User: The target is an RHS repeat protein from the Pseudomonas fluorescens group, possibly a single domain, and the binder is a nanobody.

Target sequence: MLLIHPDKTEEHLKRDAEGRLLTHIDALRQRIAWHYNEAGLIQQRLDANGTTLDYRWDRLGQLIELRNENNSSARFKYDPAGRLTDAPP

Starting nanobody: EVQLQASGGGLVQAGGSLRLSCAASGSSFYYANWAWYRQSPGKERELVAKSQGRNTEYADSVKGRFTISNDAAKNTVDLQMNSLKPEDTAVYYCNARIIDLSTPSAGLEDVWGQGTQVTVSS

This is the structural model for those sequences.
């Protein structure tokens, strides 16, 4: 899908058959890609300059960890009601 | 900023059907999880259905009668409610867990819609 803004800059969007965003190329030609696991949850974001975020989910579908290309991570914890109780600053 | 707007509630006779819809505002968010909850006067809010990627989960009291579905392109979640019973009478709330795709900061945000009243008469 092509978006042309009023200043004539262009954005390109690609979606899978379920409508989930796969790629975005912004007006500055920066490409972002998203990959999804077999459960349909986002698994990885790939930025244009080689940076990545890997997403890990528990079996309840709650996000528990983000990990970047340098192996630095942020972790998240939840109470039984599903409220976020521990997240990075 | 994301707001969820629920619609589709109303009055229906027992055995009837309703379809609830919840639309999210905002174009730069990924909607990781969708849920419907309900609450009757004097009772605790209870989970009715949730969608976690391709997996769905239902309360025992609604299995086989209710179906949750979402449309990622439209950022909507629906609850199809069939074979309605008077005990389904409640305020229904939609909920989403979202990720802001416009920034690399990365936590899930938990967003709630306004309730929509469903009343099932005998």
């Amino acid at each position: 899908m092509l978006l042309i803004h009023p200043d004539k800059t262009e954005e390109h969007l690609k979606r899978d058959a379920e409508g989930r965003l796969l790629t975005h190329i912004d007006a500055l030609r920066q490409r972002i890609a998203w990959h999804y696991n077999e459960a349909g949850l986002i698994q990885q974001r790939l930025d244009a300059n080689g940076t990545t975020l890997d997403y890990r989910w528990d079996r309840l579908g709650q996000l528990i960890e983000l990990r970047n290309e340098n192996n630095s991570s942020a972790r998240f914890k939840y109470d039984p009601a599903g409220r976020l109780t521990d997240a990075p600053p | 900023e994301v707001q969820l707007q629920a619609s589709g509630g109303g009055l229906v006779q027992a055995g009837g059907s309703l379809r609830l819809s919840c639309a999210a505002s905002g174009s730069s968010f990924y909607y990781a999880n969708w849920a419907w909850y309900r609450q009757s006067p004097g009772k605790e809010r209870e989970l009715v259905a949730k969608s976690q990627g391709r997996n769905t989960e239902y309360a025992d009291s609604v299995k086989g009668r209710f179906t949750i579905s979402n449309d990622a392109a439209k950022n909507t979640v629906d609850l199809q409610m069939n074979s309605l019973k008077p005990e389904d009478t409640a305020v229904y709330y939609c909920n989403a867990r979202i990720i802001d795709l416009s920034t690399p900061s990365a936590g899930l945000e938990d967003v709630w819609g306004q309730g929509t009243q469903v009343t099932v008469s005998s």

What is the site like?

Model: It spans several strands and their connecting loops, mixing hydrophobic and charged side chains. All structures and binding outcomes here are computed, with none tested by experiment. Numbering runs sequentially along each chain, without an antibody scheme. Each design is compared with the parent sequence, the best so far.

User: The binder's CDR2 Arg54 forms a salt bridge with target Glu18, lies near Arg20, packs against Ala39 and Gly40, and shares a backbone hydrogen bond with Ala39. True or false: R54K weakens binding.

Model: True, it is predicted to bind less well, and no reliable pose emerges. Lysine keeps the charge, so arginine's reach or broad guanidinium group may matter.

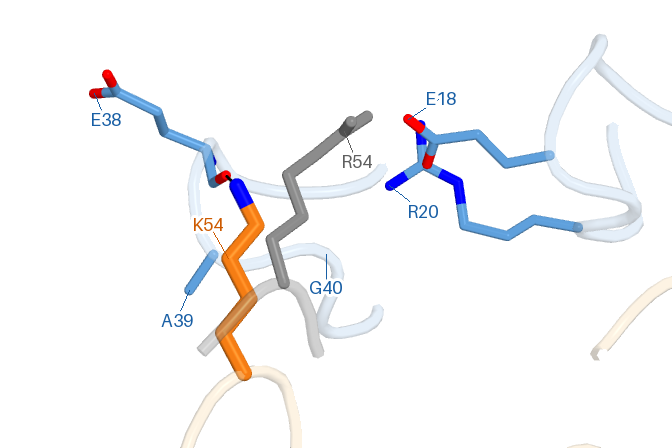
R54K near target Glu18, Arg20 and Ala39, with the old side chain gray, the new one orange and the target blue. The close-ups each come from a single predicted structure, whose polar contacts are dashed; the discussion ignores those that don't recur across predictions.

User: Does R54E make a better binder when paired with R97T in CDR3, where Arg97 hydrogen-bonds to the backbone of target Gly82?

Model: No, a worse one is predicted, with an uncertain pose. Glutamate could repel target Glu18, but either change may be responsible.

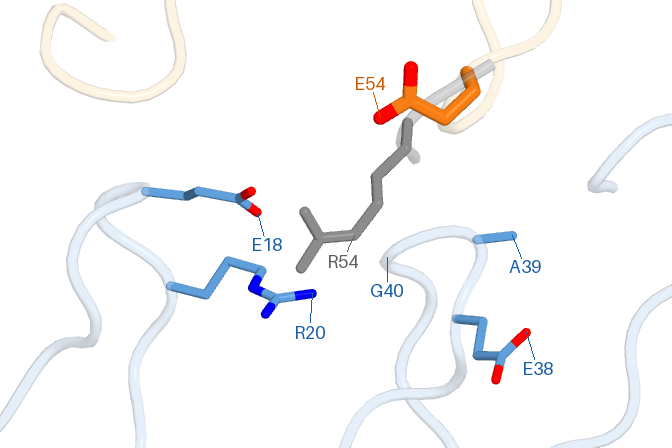
R54E near target Glu18, Arg20 and Ala39.

User: The backbone of CDR3 Thr103 hydrogen-bonds to target Arg45. If I skip T103E, do I miss a better binder?

Model: No, predicted binding is about the same, and the parent sequence stays. Glu103 only grazes Arg45, forming no salt bridge.

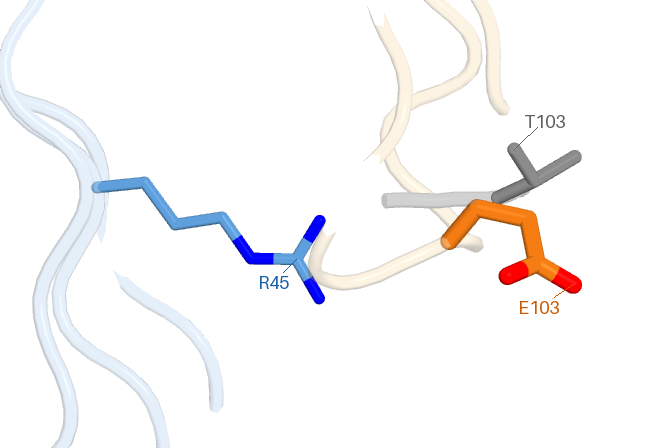
T103E near target Arg45.

User: CDR1 Tyr30 packs against target Tyr36 and Ile42 and hydrogen-bonds to the Gly40 and Ile42 backbones. CDR2 Gly53 skims target Ala39, Gly40 and Leu41. Which way does binding move with Y30F plus G53Y?

Model: It stays about flat in the prediction, so neither is kept. Phe30 loses the hydrogen bonds but adds target Gly40, Leu41 and Trp57 to its packing, while Tyr53 meets Ala39, Leu41 and Gly61. Binder Arg54 loses its hold on target Ala39. Gains and losses may cancel.

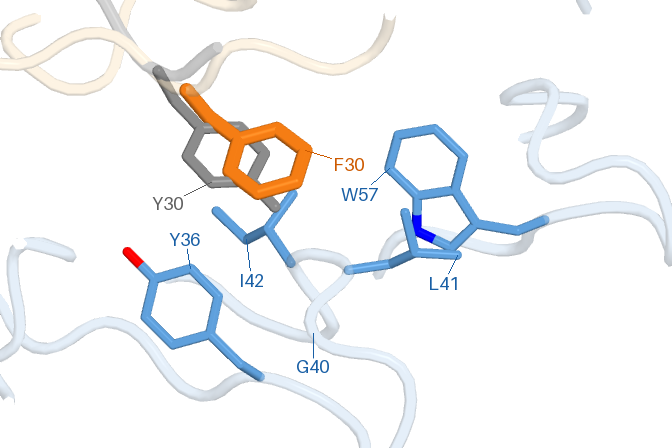
Y30F near target Tyr36, Ile42 and Trp57.

User: In CDR3, Ser105 has no steady contact and Ala106 just brushes target Leu66. True or false: S105D with A106F weakens binding.

Model: False; predicted binding improves, and both join the parent sequence. Phe106 lies against target Leu53, Leu66, Asn68, Ser72, Ser73 and Ala74, and binder Pro104 gains contact with target Thr51. Asp105 makes only glancing contacts. The ring plausibly covers an exposed, partly hydrophobic patch, though this pair cannot separate the two changes.

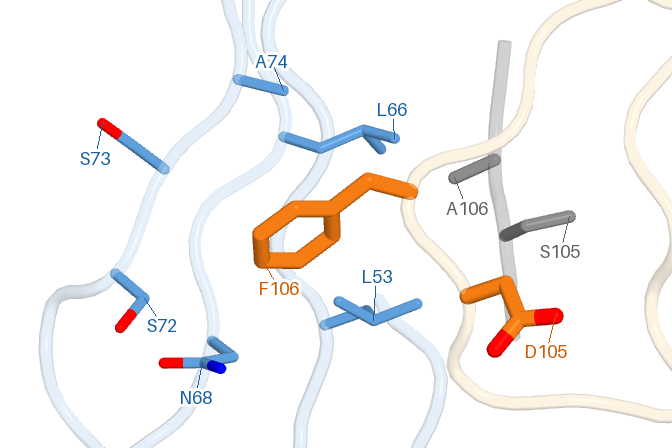
A106F and S105D near target Leu53, Leu66 and Asn68.

User: CDR2 Asn55 hardly reaches target Ala39. Does N55R make a better binder?

Model: Yes, the prediction says so, and it is carried forward. Arg55 hydrogen-bonds to the backbone of target Arg59, probably thanks to its length, and framework Ala72 packs against target Gly19.

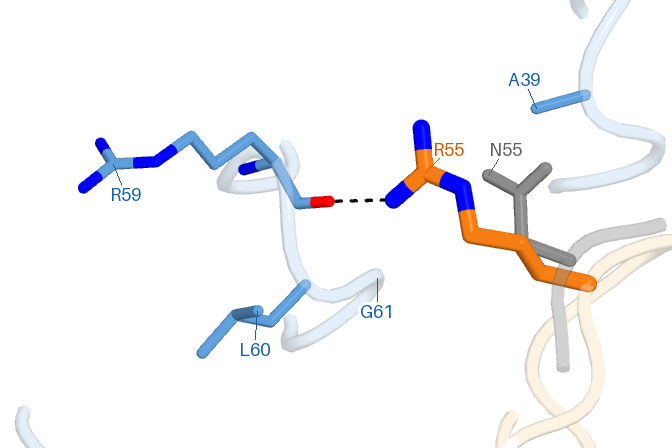
N55R near target Ala39 and Arg59.

User: I'm tempted to skip R55K, which alters that same link to target Arg59. Would I miss a better binder?

Model: No, predicted binding declines. Lys55 loses the hydrogen bond, suggesting that positive charge alone is insufficient.

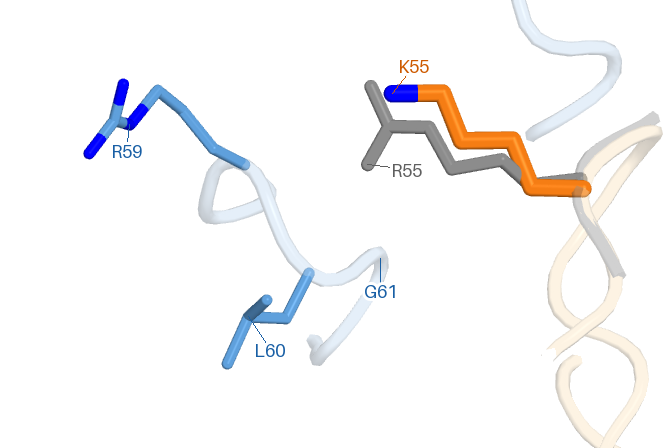
R55K near target Arg59, Leu60 and Gly61.

User: CDR3 Leu108 rests on target Leu63 and Phe76. Where does binding go with L108G?

Model: Sharply downward in the prediction, with no dependable pose. Glycine removes the packing side chain and may loosen the loop.

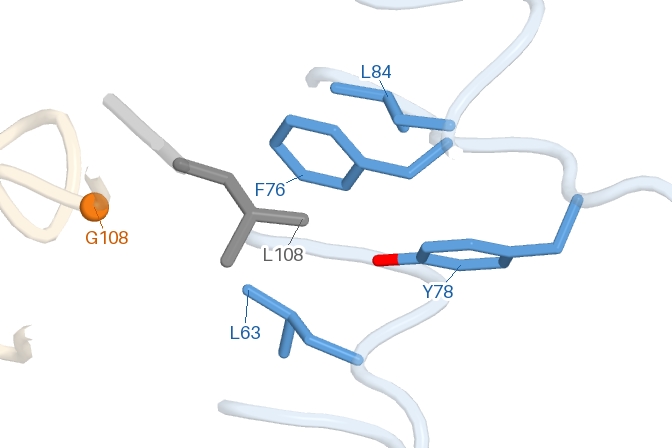
L108G near target Leu63, Phe76 and Tyr78.

User: Binder Arg54 now also hydrogen-bonds to the backbone of target Glu38. CDR3 Leu101 packs against target Trp34 and Ile42, and its backbone bonds to Trp34 and Arg45. True or false: R54K with L101M weakens binding.

Model: True, by the prediction. Lys54 keeps the backbone bonds but loses the salt bridge to target Glu18. Met101 retains only packing on Trp34, and binder residues 101 to 103 all let go of target Arg45. Both changes may contribute.

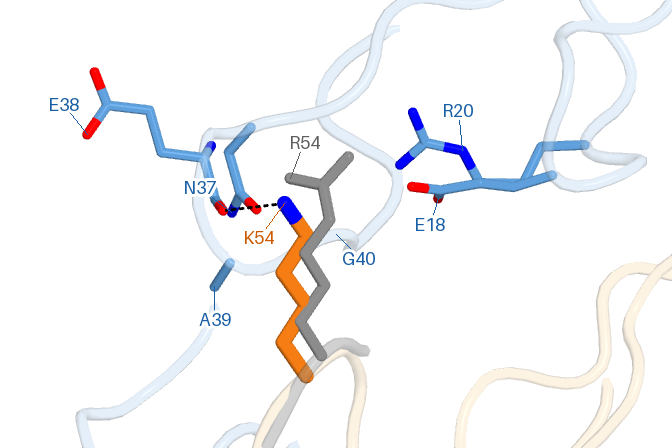
R54K near target Glu18, Glu38 and Ala39.

User: Does L101D, at that same contact with target Trp34 and Ile42, make a better binder?

Model: No, a far worse one is predicted, without a trustworthy pose. Burying a charge against those hydrophobic residues is probably costly.

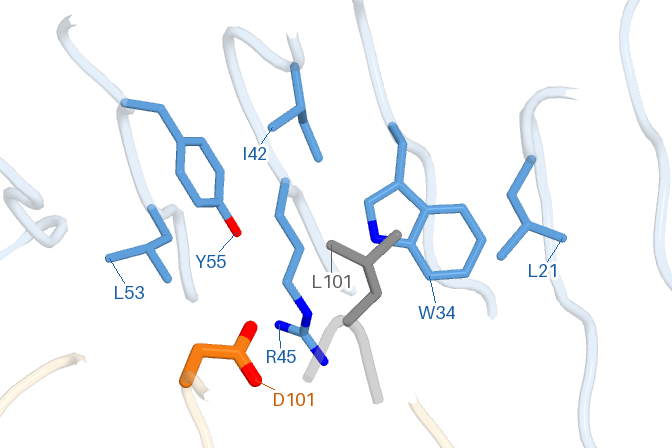
L101D laid onto the earlier design's pose, near target Trp34, Ile42 and Arg45.

User: CDR3 Ser102 bonds to target Arg45 through its backbone. Would skipping S102N mean missing a better binder?

Model: No, modeled binding falls. Asn102 keeps that bond, but binder Leu101 loses its bond to target Trp34 and its packing on Ile42, and binder Thr103 releases Arg45. The larger side chain may shift the loop.

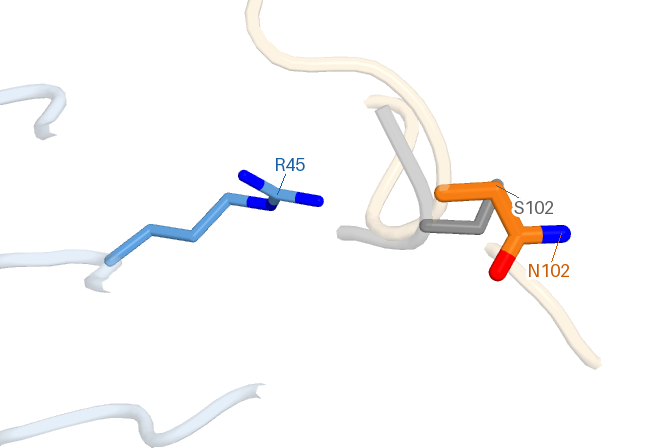
S102N near target Arg45.

User: Binder Phe106 covers the target patch around Leu53 and Leu66. Which way does F106L move binding?

Model: Downward, as predicted by the modeled structures. Leu106 keeps much of the patch but misses target Asn68 and Ala74, so the ring's breadth seems useful.

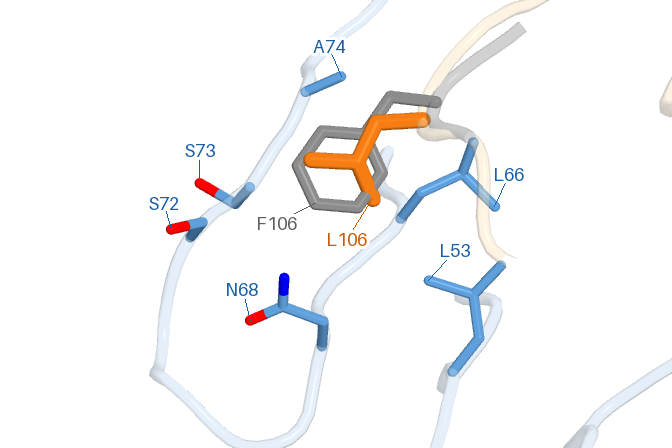
F106L near target Leu53, Leu66, Asn68 and Ala74.

User: True or false: F106S, on the same patch, weakens binding.

Model: True, weaker binding is expected. Ser106 scarcely reaches target Leu66, and binder Leu101 and Ser102 lose contacts too. The ring may help seat the whole loop.

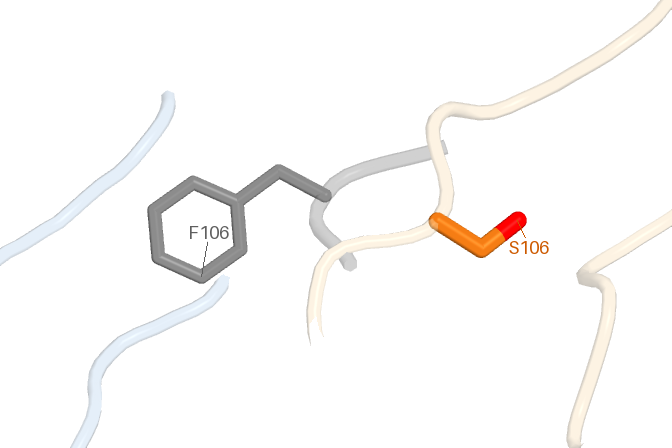
F106S with the old binder laid onto the new pose, where no target residue is close enough to draw.

User: Binder Tyr30 now packs against target Ile42 and Trp57 and bonds to the Ile42 backbone, while binder Arg54 still pairs with target Glu18. Does Y30E with R54H make a better binder?

Model: No, it is predicted to be much worse, and the pose is unresolved. Glutamate may suit that hydrophobic surface poorly, and histidine is short and mostly uncharged, but their effects cannot be separated.

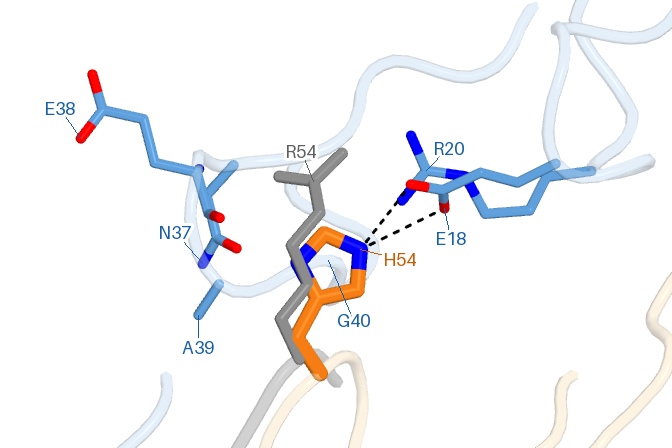
R54H near target Glu18, Arg20 and Glu38.

User: Binder Gly53 lightly contacts target Ala39, Gly40 and Leu41. Would I miss a better binder by skipping G53L?

Model: No, predicted binding drops steeply, with no credible pose. Size alone is a poor explanation, since tyrosine is tolerated here alongside Y30F. The contacts leave the cause unclear.

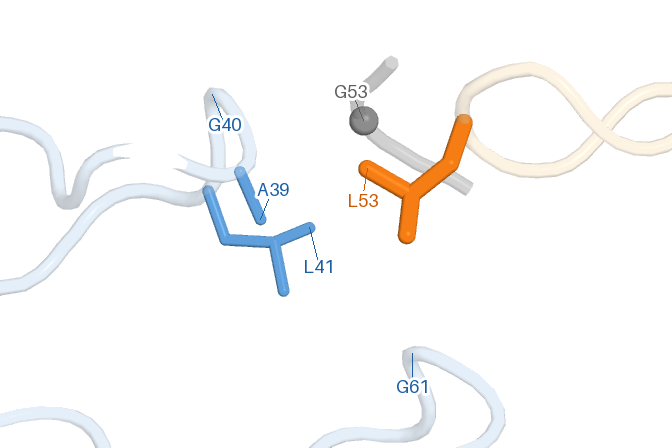
G53L near target Ala39, Gly40 and Leu41.

User: CDR3 Pro104 sits against target Arg45 and Thr51. Where does P104V take binding?

Model: Downward in the prediction. Val104 only skims those residues and target Leu53, while binder Leu101 and Ser102 lose backbone bonds. Proline's rigidity probably holds this stretch in shape.

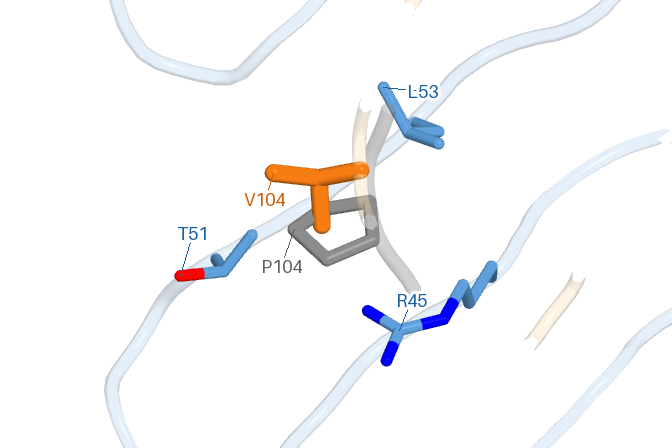
P104V near target Arg45, Thr51 and Leu53.

User: Binder Leu108 packs against target Leu63 and Phe76. True or false: L108Q weakens binding.

Model: False; it is predicted to bind far better, and the change is kept. Gln108 preserves that packing and adds a hydrogen bond to target Tyr78. Binder Tyr31 also gains packing on target Leu41 and Trp57, and binder Gln52 bonds to the backbone of target Gly61. Glutamine apparently supplies both the bulk that glycine lacks and a polar tip.

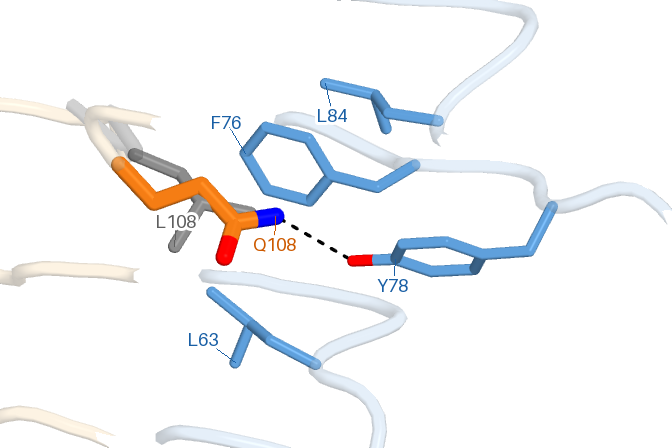
L108Q near target Leu63, Phe76 and Tyr78.

User: Which design is best overall, and what does this target want?

Model: The best carries N55R, S105D, A106F and L108Q. It is predicted to bind far better than the start, with a confidently modeled interface.

Final sequence: EVQLQASGGGLVQAGGSLRLSCAASGSSFYYANWAWYRQSPGKERELVAKSQGRRTEYADSVKGRFTISNDAAKNTVDLQMNSLKPEDTAVYYCNARIIDLSTPDFGQEDVWGQGTQVTVSS

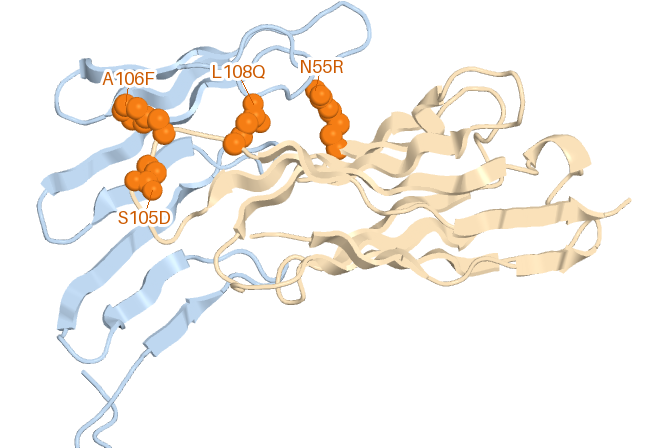
The final complex, with the target pale blue, the binder pale orange and side chains that differ from the start as orange spheres.

In CDR3, the predictions favor leucine at 101 against target Trp34 and Ile42, a broad aromatic ring at 106 over target Leu53 and Leu66, and glutamine at 108 to pack while reaching target Tyr78. They also favor keeping Ser102 and Pro104, which appear to position the backbone against target Arg45.

In CDR2, they favor arginine at both 54 and 55, facing target Glu18 and the Arg59 backbone respectively. CDR1 adds aromatic packing through Phe29 and Tyr31, though neither is varied here.

The predictions argue against lysine in place of either CDR2 arginine, leucine at 53, aspartate at 101, smaller side chains at 106 and glycine at 108.